# Tuning an antibody Fv against a Pseudomonas spore coat protein U/FanG domain-containing protein

Target sequence: MTNQRLPRLECNPDTPYQMRVDGGLHGGVGEVRYMAASTGSKPIPYRLYQDAARRLPLVVDVPVSGRVPDSGTVELPLYARIERLAEVPRVGRYSDLVKVTVTW

Starting Fv: VH: QVQLVQSGAEVKKPGASVKVSCKASGYTFTNFIDSWVRQAPGQGIEWMGWISHYNGKTNYAQKVQGRVTMTTDRSTSTAYMDLRSLRSDDTAVYYCARSFVDSPYSSYYYLNLRVWGQGTTVTVSS VL: DVVMTQSPLSLPVTLGQPASISCRSSQSLVDSKGNNLLNWFQQRPGQSPRRLIYKASKRASGVPDRFSGSGSGTDFTLKISRVEAEDVGFYYCMQGLQSPPTFGGGTKVEIK

Predicted structure:
């Protein structure tokens, strides 16, 4: 699963910034968020990361920091991973919605 | 305020190795690349290489290719530069310098060396 | 490699007077967006370098307005409008456009 939209910040160079991502619509906490189907099926856990190798988790509501580069522009990618499940989930469309907040 | 703090001065004999560390204090930033440069006594600045904390990729200057290894420790936000088979002409002050990048997806990074460490003197003498 | 040539190598100046340092690159430093990716650094005696100017003409945060940069393409200039005692030291240009990044040979600014 890949992120189809990337948050983007444009600001003066050298401006420090923070990004945080909420727990979504289905009770995400810590490193784990959930996606759900409209059918009421059991939610599927997933995690979000700030890097493609999925080594730097985006913990719910815990900020990550950066500095605006000389270009004045930084892209803030989100990478998802669904962990191995103990049970095969019911067939369906599973989704979630997260709020990304960037402060500077 | 980002400050880069380097390990202390080292005196080495020819043929030995040295490992210099560089640690950020204050905020931990994730969108950066660290460069290593050196300055021999009375000389200008020579670039040695960079390492991305983001994906671990490195790029080494031709003059030190094969003798240098750059690594990071993400848990401590520390970069390391290991220079092996030391020669007297490796005597220099070694600096780490940090560049902040636009995007982790870039195939190319414009290096700006915005924040510098205090320097580490390495003396190689017989 | 892009060769960066600075002049003069030594620049004795009188306090309160202007100083000017030249940097020439062997290749254009203009990126795909039209930016001139030329940096100027100051190294005071016994200190690490600090960045003064980026993109040829933009002052880094905290740098006094007596420092200015100009130029484009391959020819660049750093000016100090009124030299102060604290401006003594070495000045280096650096290009960050091409790998590897390369530095000029440095200019020593000293009070005469």

In the starting complex, CDR-H1 lies against the target strand at Ser65 to Arg67, CDR-H3 reaches Glu75 and Tyr79, and VL meets Pro13 and Asp70. Antibody residues are labeled VH or VL and numbered sequentially along each chain; unlabeled residues are the target's. All structures and binding effects here are computed estimates that no experiment has checked.

## Aromatics in CDR-H3 and the VL framework

The first variant pairs VH Tyr105His with VL Tyr54Gly, and computed binding goes down sharply. VH Tyr105 originally rests against Leu6, Pro77 and Tyr79, while VL Tyr54 covers Pro13 and Asp70. Histidine is smaller and more polar, and glycine has no side chain, so lost packing is a plausible cause. The variant cannot be placed reliably on the target, and the start remains the running best.

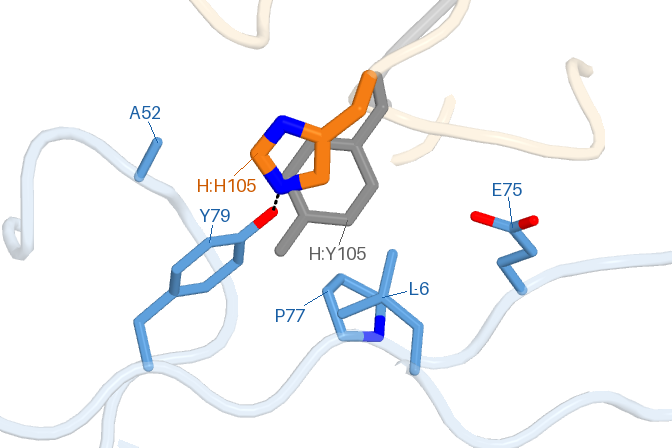
VH Tyr105His near Leu6, Pro77 and Tyr79, with the old side chain gray, the new one orange and target residues blue. Dashes in these pictures mark polar contacts in a single prediction; the description keeps to bonds found in a majority of the models.

## CDR-H1 and CDR-L2

VH Phe29Thr with VL Ser61Thr scores far above the start and becomes the running best. VH Phe29 lies across Ser65, Gly66 and Arg67. Its replacement nestles against Tyr17, Val64 and Leu76, hydrogen bonds to Tyr17 and pairs backbones with Ser65, a strand-like arrangement that suits a β-branched residue. VH Tyr27 also gains contacts, although hydrogen bonds from VH Thr30, VH Asn31 and VH Asp102 disappear.

Meanwhile, VL Thr61 hydrogen bonds to Asp14, which the serine only grazes. Either swap or both could account for the gain.

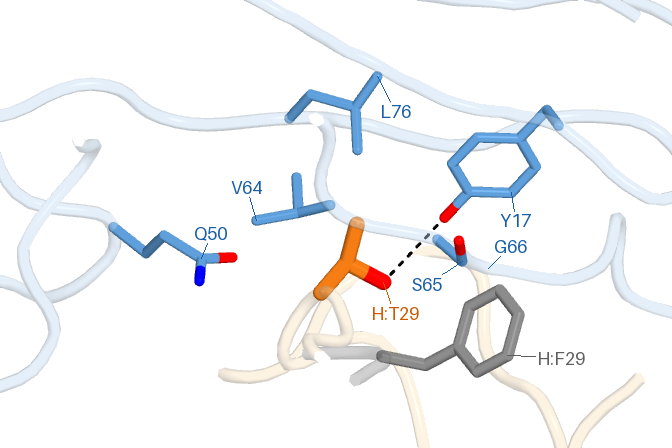
VH Phe29Thr among Tyr17, Val64, Ser65 and Leu76, with the old binder overlaid on the new pose.

On its own, VH Thr30Pro is predicted to boost binding, and it is carried forward. The threonine touches Gln50; proline keeps that contact and adds Leu56. Its nonpolar ring suits a leucine neighbor and may also stiffen the loop in its bound shape.

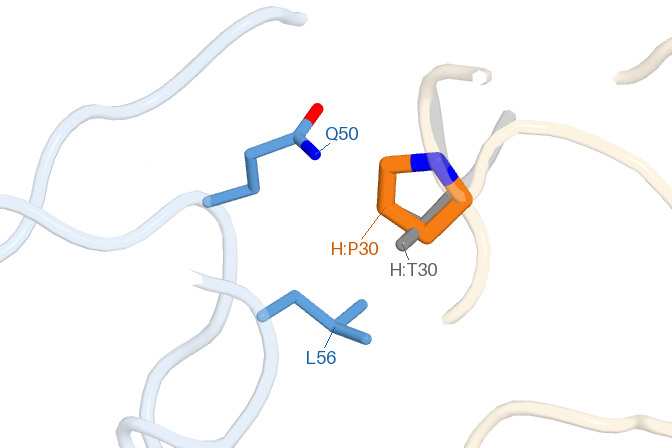
VH Thr30Pro beside Gln50 and Leu56.

## CDR-H3 and CDR-H1 along the target strands

Combining VH Phe100Thr and VH Asn112Trp gives a much poorer predicted binder. In the running best, VH Phe100 leans on Arg67 and VH Asn112 just brushes Asp70. Threonine may cover too little of the arginine, or tryptophan may crowd the loop, but there is no dependable model of the complex to decide.

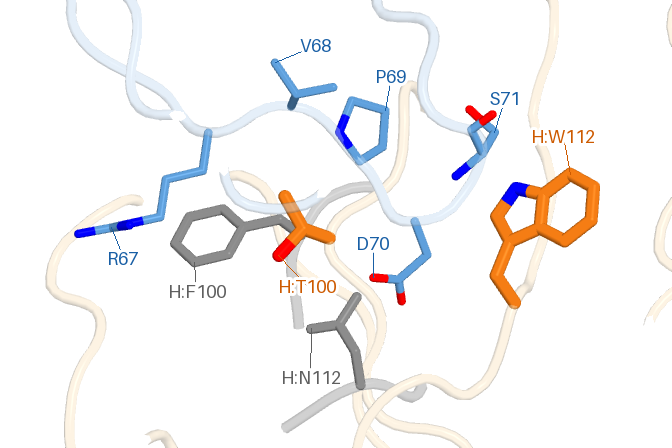
VH Phe100Thr and VH Asn112Trp near the stretch from Arg67 to Ser71.

With VH Tyr27Arg alone, computed binding drops steeply. The tyrosine lies over Val62, Pro63 and Val64, hydrogen bonds to the backbones of Pro57 and Val59, and pairs its own backbone with Ser65. In this background, a flexible, charged side chain may be a poor substitute on that nonpolar patch, though the variant's placement is uncertain.

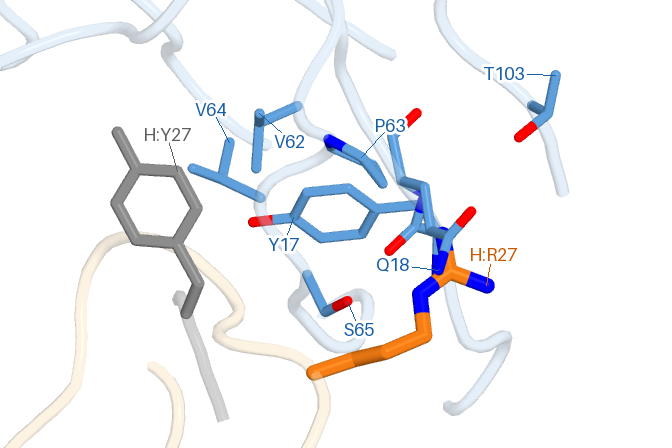
VH Tyr27Arg by Val62, Pro63 and Val64, with the variant overlaid on the earlier pose.

A variant carrying VH Thr29Ser, VH Ile33Val, VH Phe100Tyr and VL Thr61Ser scores far below the running best. VH Ser29 keeps the hydrogen bonds but no longer packs against Tyr17, Val64 and Leu76, suggesting that threonine's methyl group matters. VL Ser61 still touches Asp14 but loses its hydrogen bonds there. VH Tyr100 adds Pro69 to its Arg67 contact, and VH position 33 has no steady contact either way. The blame cannot be assigned to one swap.

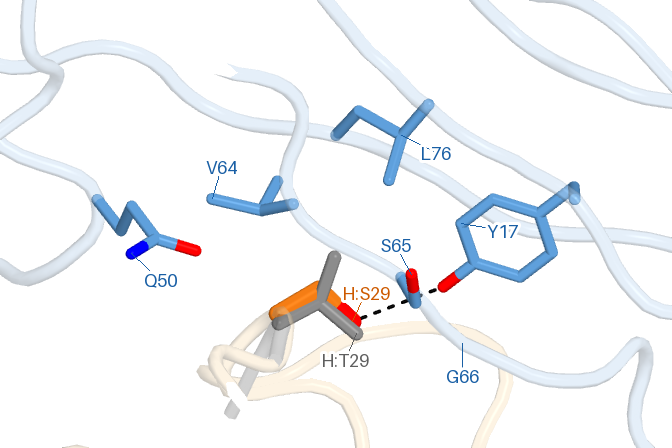
VH Thr29Ser among Tyr17, Val64, Ser65 and Leu76.

VH Ser103Asp is predicted to diminish binding greatly. The serine sits at the edge of Glu75, so the swap probably brings two negative charges together. Repulsion remains an inference, since no trustworthy pose emerges.

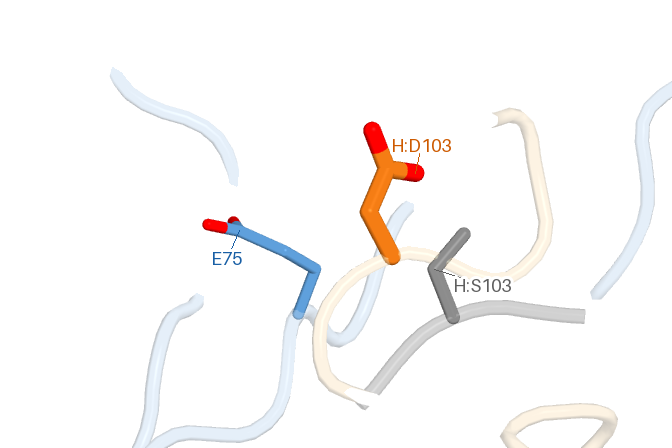
VH Ser103Asp next to Glu75.

Computed binding falls a long way when VH Val101Tyr accompanies VH Tyr105Asn. VH Val101 only skims Pro69, and VH Tyr105 now hydrogen bonds to Tyr79. The new contacts are unresolved, but asparagine may be too short to reach Tyr79, or the added ring may not fit beside Pro69.

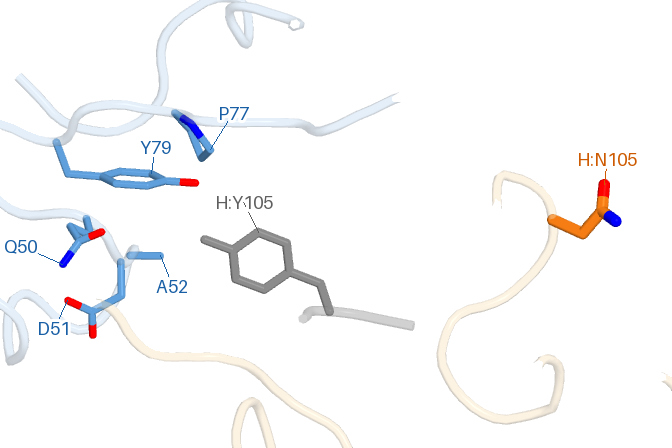
VH Tyr105Asn near Pro77 and Tyr79, with the variant overlaid on the earlier pose.

## Around Asp14 and Asp70

Together, VH Tyr27Arg, VH Asn112Ser, VH Arg114Gln and VL Gly96Lys make a better predicted binder, which takes over as the running best. VL Lys96 forms a salt bridge with Asp70, where glycine has no steady contact. VH Arg114 has a salt bridge to Asp14 but sits close to the positive Arg67; neutral glutamine avoids that repulsion and hydrogen bonds to Asp14 and the Val68 backbone. VH Ser112, like the asparagine, hardly meets Asp70. Nearby, VH Phe100 gains Gly66 and Pro69, and VH Asp102 regains its bond to Ser71.

VH Arg27 retains Val62, Val64 and the Ser65 pairing but gives up the tyrosine's other contacts. Since this swap alone scores so poorly, its companions probably compensate for it or help it fit.

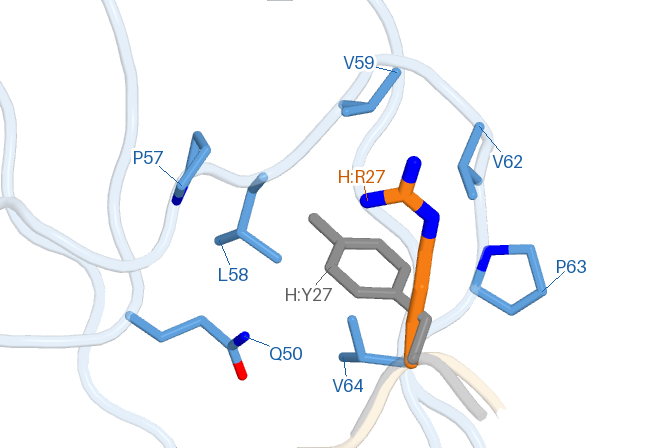
VH Tyr27Arg near Pro57, Val59, Val62 and Val64.

VL Thr61Ser by itself leaves computed binding about level, so threonine stays. Serine still rests against Asp14 and keeps the bond from its own backbone, while the other hydrogen bonds to Asp14 go, as does the one from VH Tyr105 to Tyr79. Those bonds seem dispensable here. This hints that VH position 29 matters more in the earlier variants that change both positions, although the backgrounds differ.

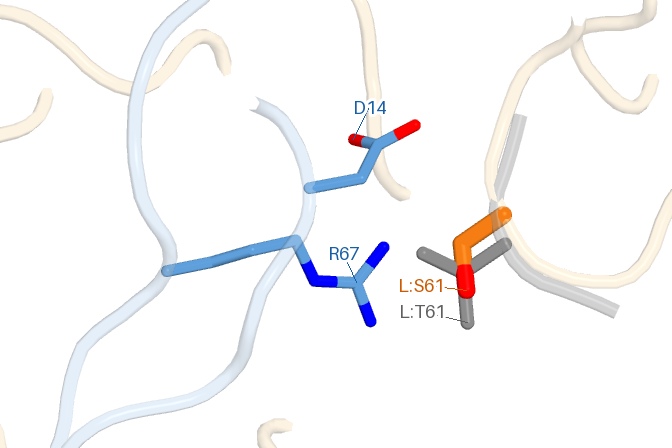
VL Thr61Ser beside Asp14 and Arg67.

Pairing VH Gln114Tyr with VL Tyr54Leu sends computed binding far down. VH Tyr114 lies against Arg67 without glutamine's bonds to Asp14 and Val68, and VL Leu54 reaches Asp70 but not Pro13. CDR-H1 also shifts, losing contacts with Val62 and Leu56, so the disturbance appears to spread beyond the two swaps.

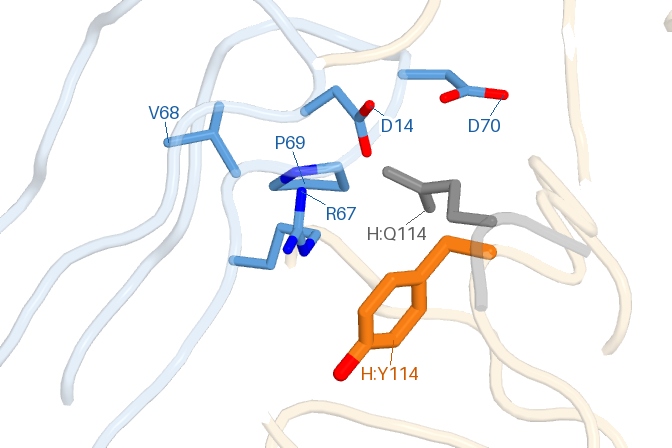
VH Gln114Tyr near Asp14, Arg67 and Val68.

## Across the VH loops

Predicted binding is essentially unchanged by VH Asp102Ser, and the running best keeps aspartate. Both residues hydrogen bond to Ser71 and pair backbones with Glu75; serine adds a bond to the Thr73 backbone. The negative charge apparently is not needed.

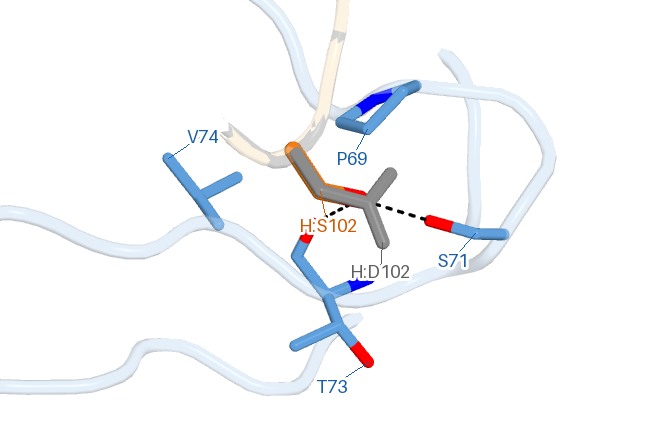
VH Asp102Ser beside Ser71 and Thr73.

The variant with VH Tyr54Phe, VH Phe100Leu, VH Val101Asp and VL Tyr54Leu is a far poorer predicted binder. In the running best, VH Tyr54 touches Asp51, VH Phe100 spans Gly66, Arg67 and Pro69, and VL Tyr54 covers Pro13 and Asp70. Losing two rings could weaken packing, and VH Asp101 could put a charge beside the nonpolar Pro69. Without a reliable pose, these remain guesses.

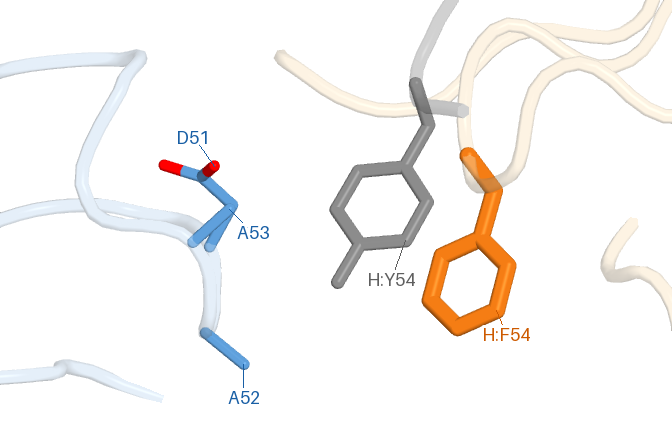
VH Tyr54Phe by Asp51, Ala52 and Ala53, with the variant overlaid on the earlier pose.

VH Arg27Ser, VH Thr29Arg, VH Pro30Thr and VH Asp102Lys jointly score far below the running best. These swaps replace the CDR-H1 side chains that meet Val62, Val64, Tyr17 and Leu56, along with the CDR-H3 partner of Ser71. Arginine may well be too large for the niche of VH Thr29, but the model is too uncertain to show a cause.

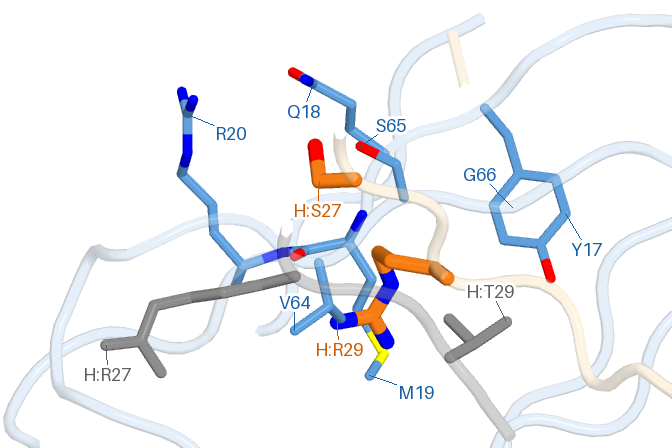
VH Thr29Arg and VH Arg27Ser near Tyr17, Val64 and Ser65, with the variant overlaid on the earlier pose.

## The whole interface

The best design overall: VH: QVQLVQSGAEVKKPGASVKVSCKASGRTTPNFIDSWVRQAPGQGIEWMGWISHYNGKTNYAQKVQGRVTMTTDRSTSTAYMDLRSLRSDDTAVYYCARSFVDSPYSSYYYLSLQVWGQGTTVTVSS VL: DVVMTQSPLSLPVTLGQPASISCRSSQSLVDSKGNNLLNWFQQRPGQSPRRLIYKASKRATGVPDRFSGSGSGTDFTLKISRVEAEDVGFYYCMQKLQSPPTFGGGTKVEIK

It carries VH Tyr27Arg, Phe29Thr, Thr30Pro, Asn112Ser and Arg114Gln, plus VL Ser61Thr and Gly96Lys. Its computed binding is far above that of the start, and its interface is modeled with confidence.

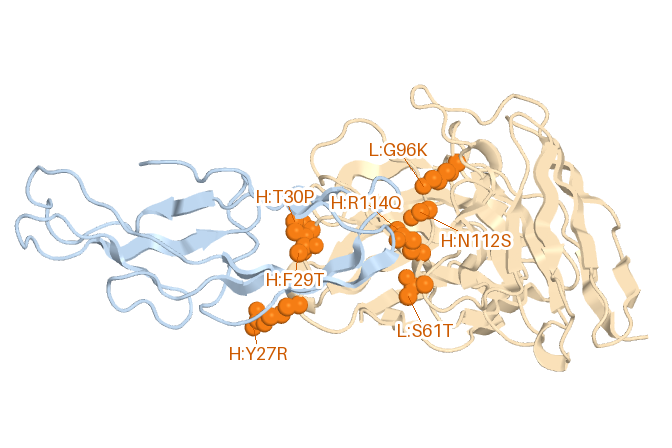
The final complex, with the target pale blue, the binder pale orange and side chains that differ from the start as orange spheres.

The predictions favor a CDR-H1 that pairs backbones with Ser65, with a compact threonine at VH 29 and proline at VH 30. Around Asp14, Arg67 and Asp70, they favor a neutral hydrogen-bonding residue at VH 114 together with a positive one at VL 96, a combination tested only alongside other swaps. Serine is tolerated at VH 102 and, in the final background, at VL 61.

They also favor keeping the aromatic residues at VH 100, VH 105 and VL 54, though that evidence comes entirely from combined swaps. They argue against an acidic residue at VH 103 beside Glu75, against arginine at VH 27 without its companion swaps and, more tentatively, against bulky side chains at VH 29 or VH 114.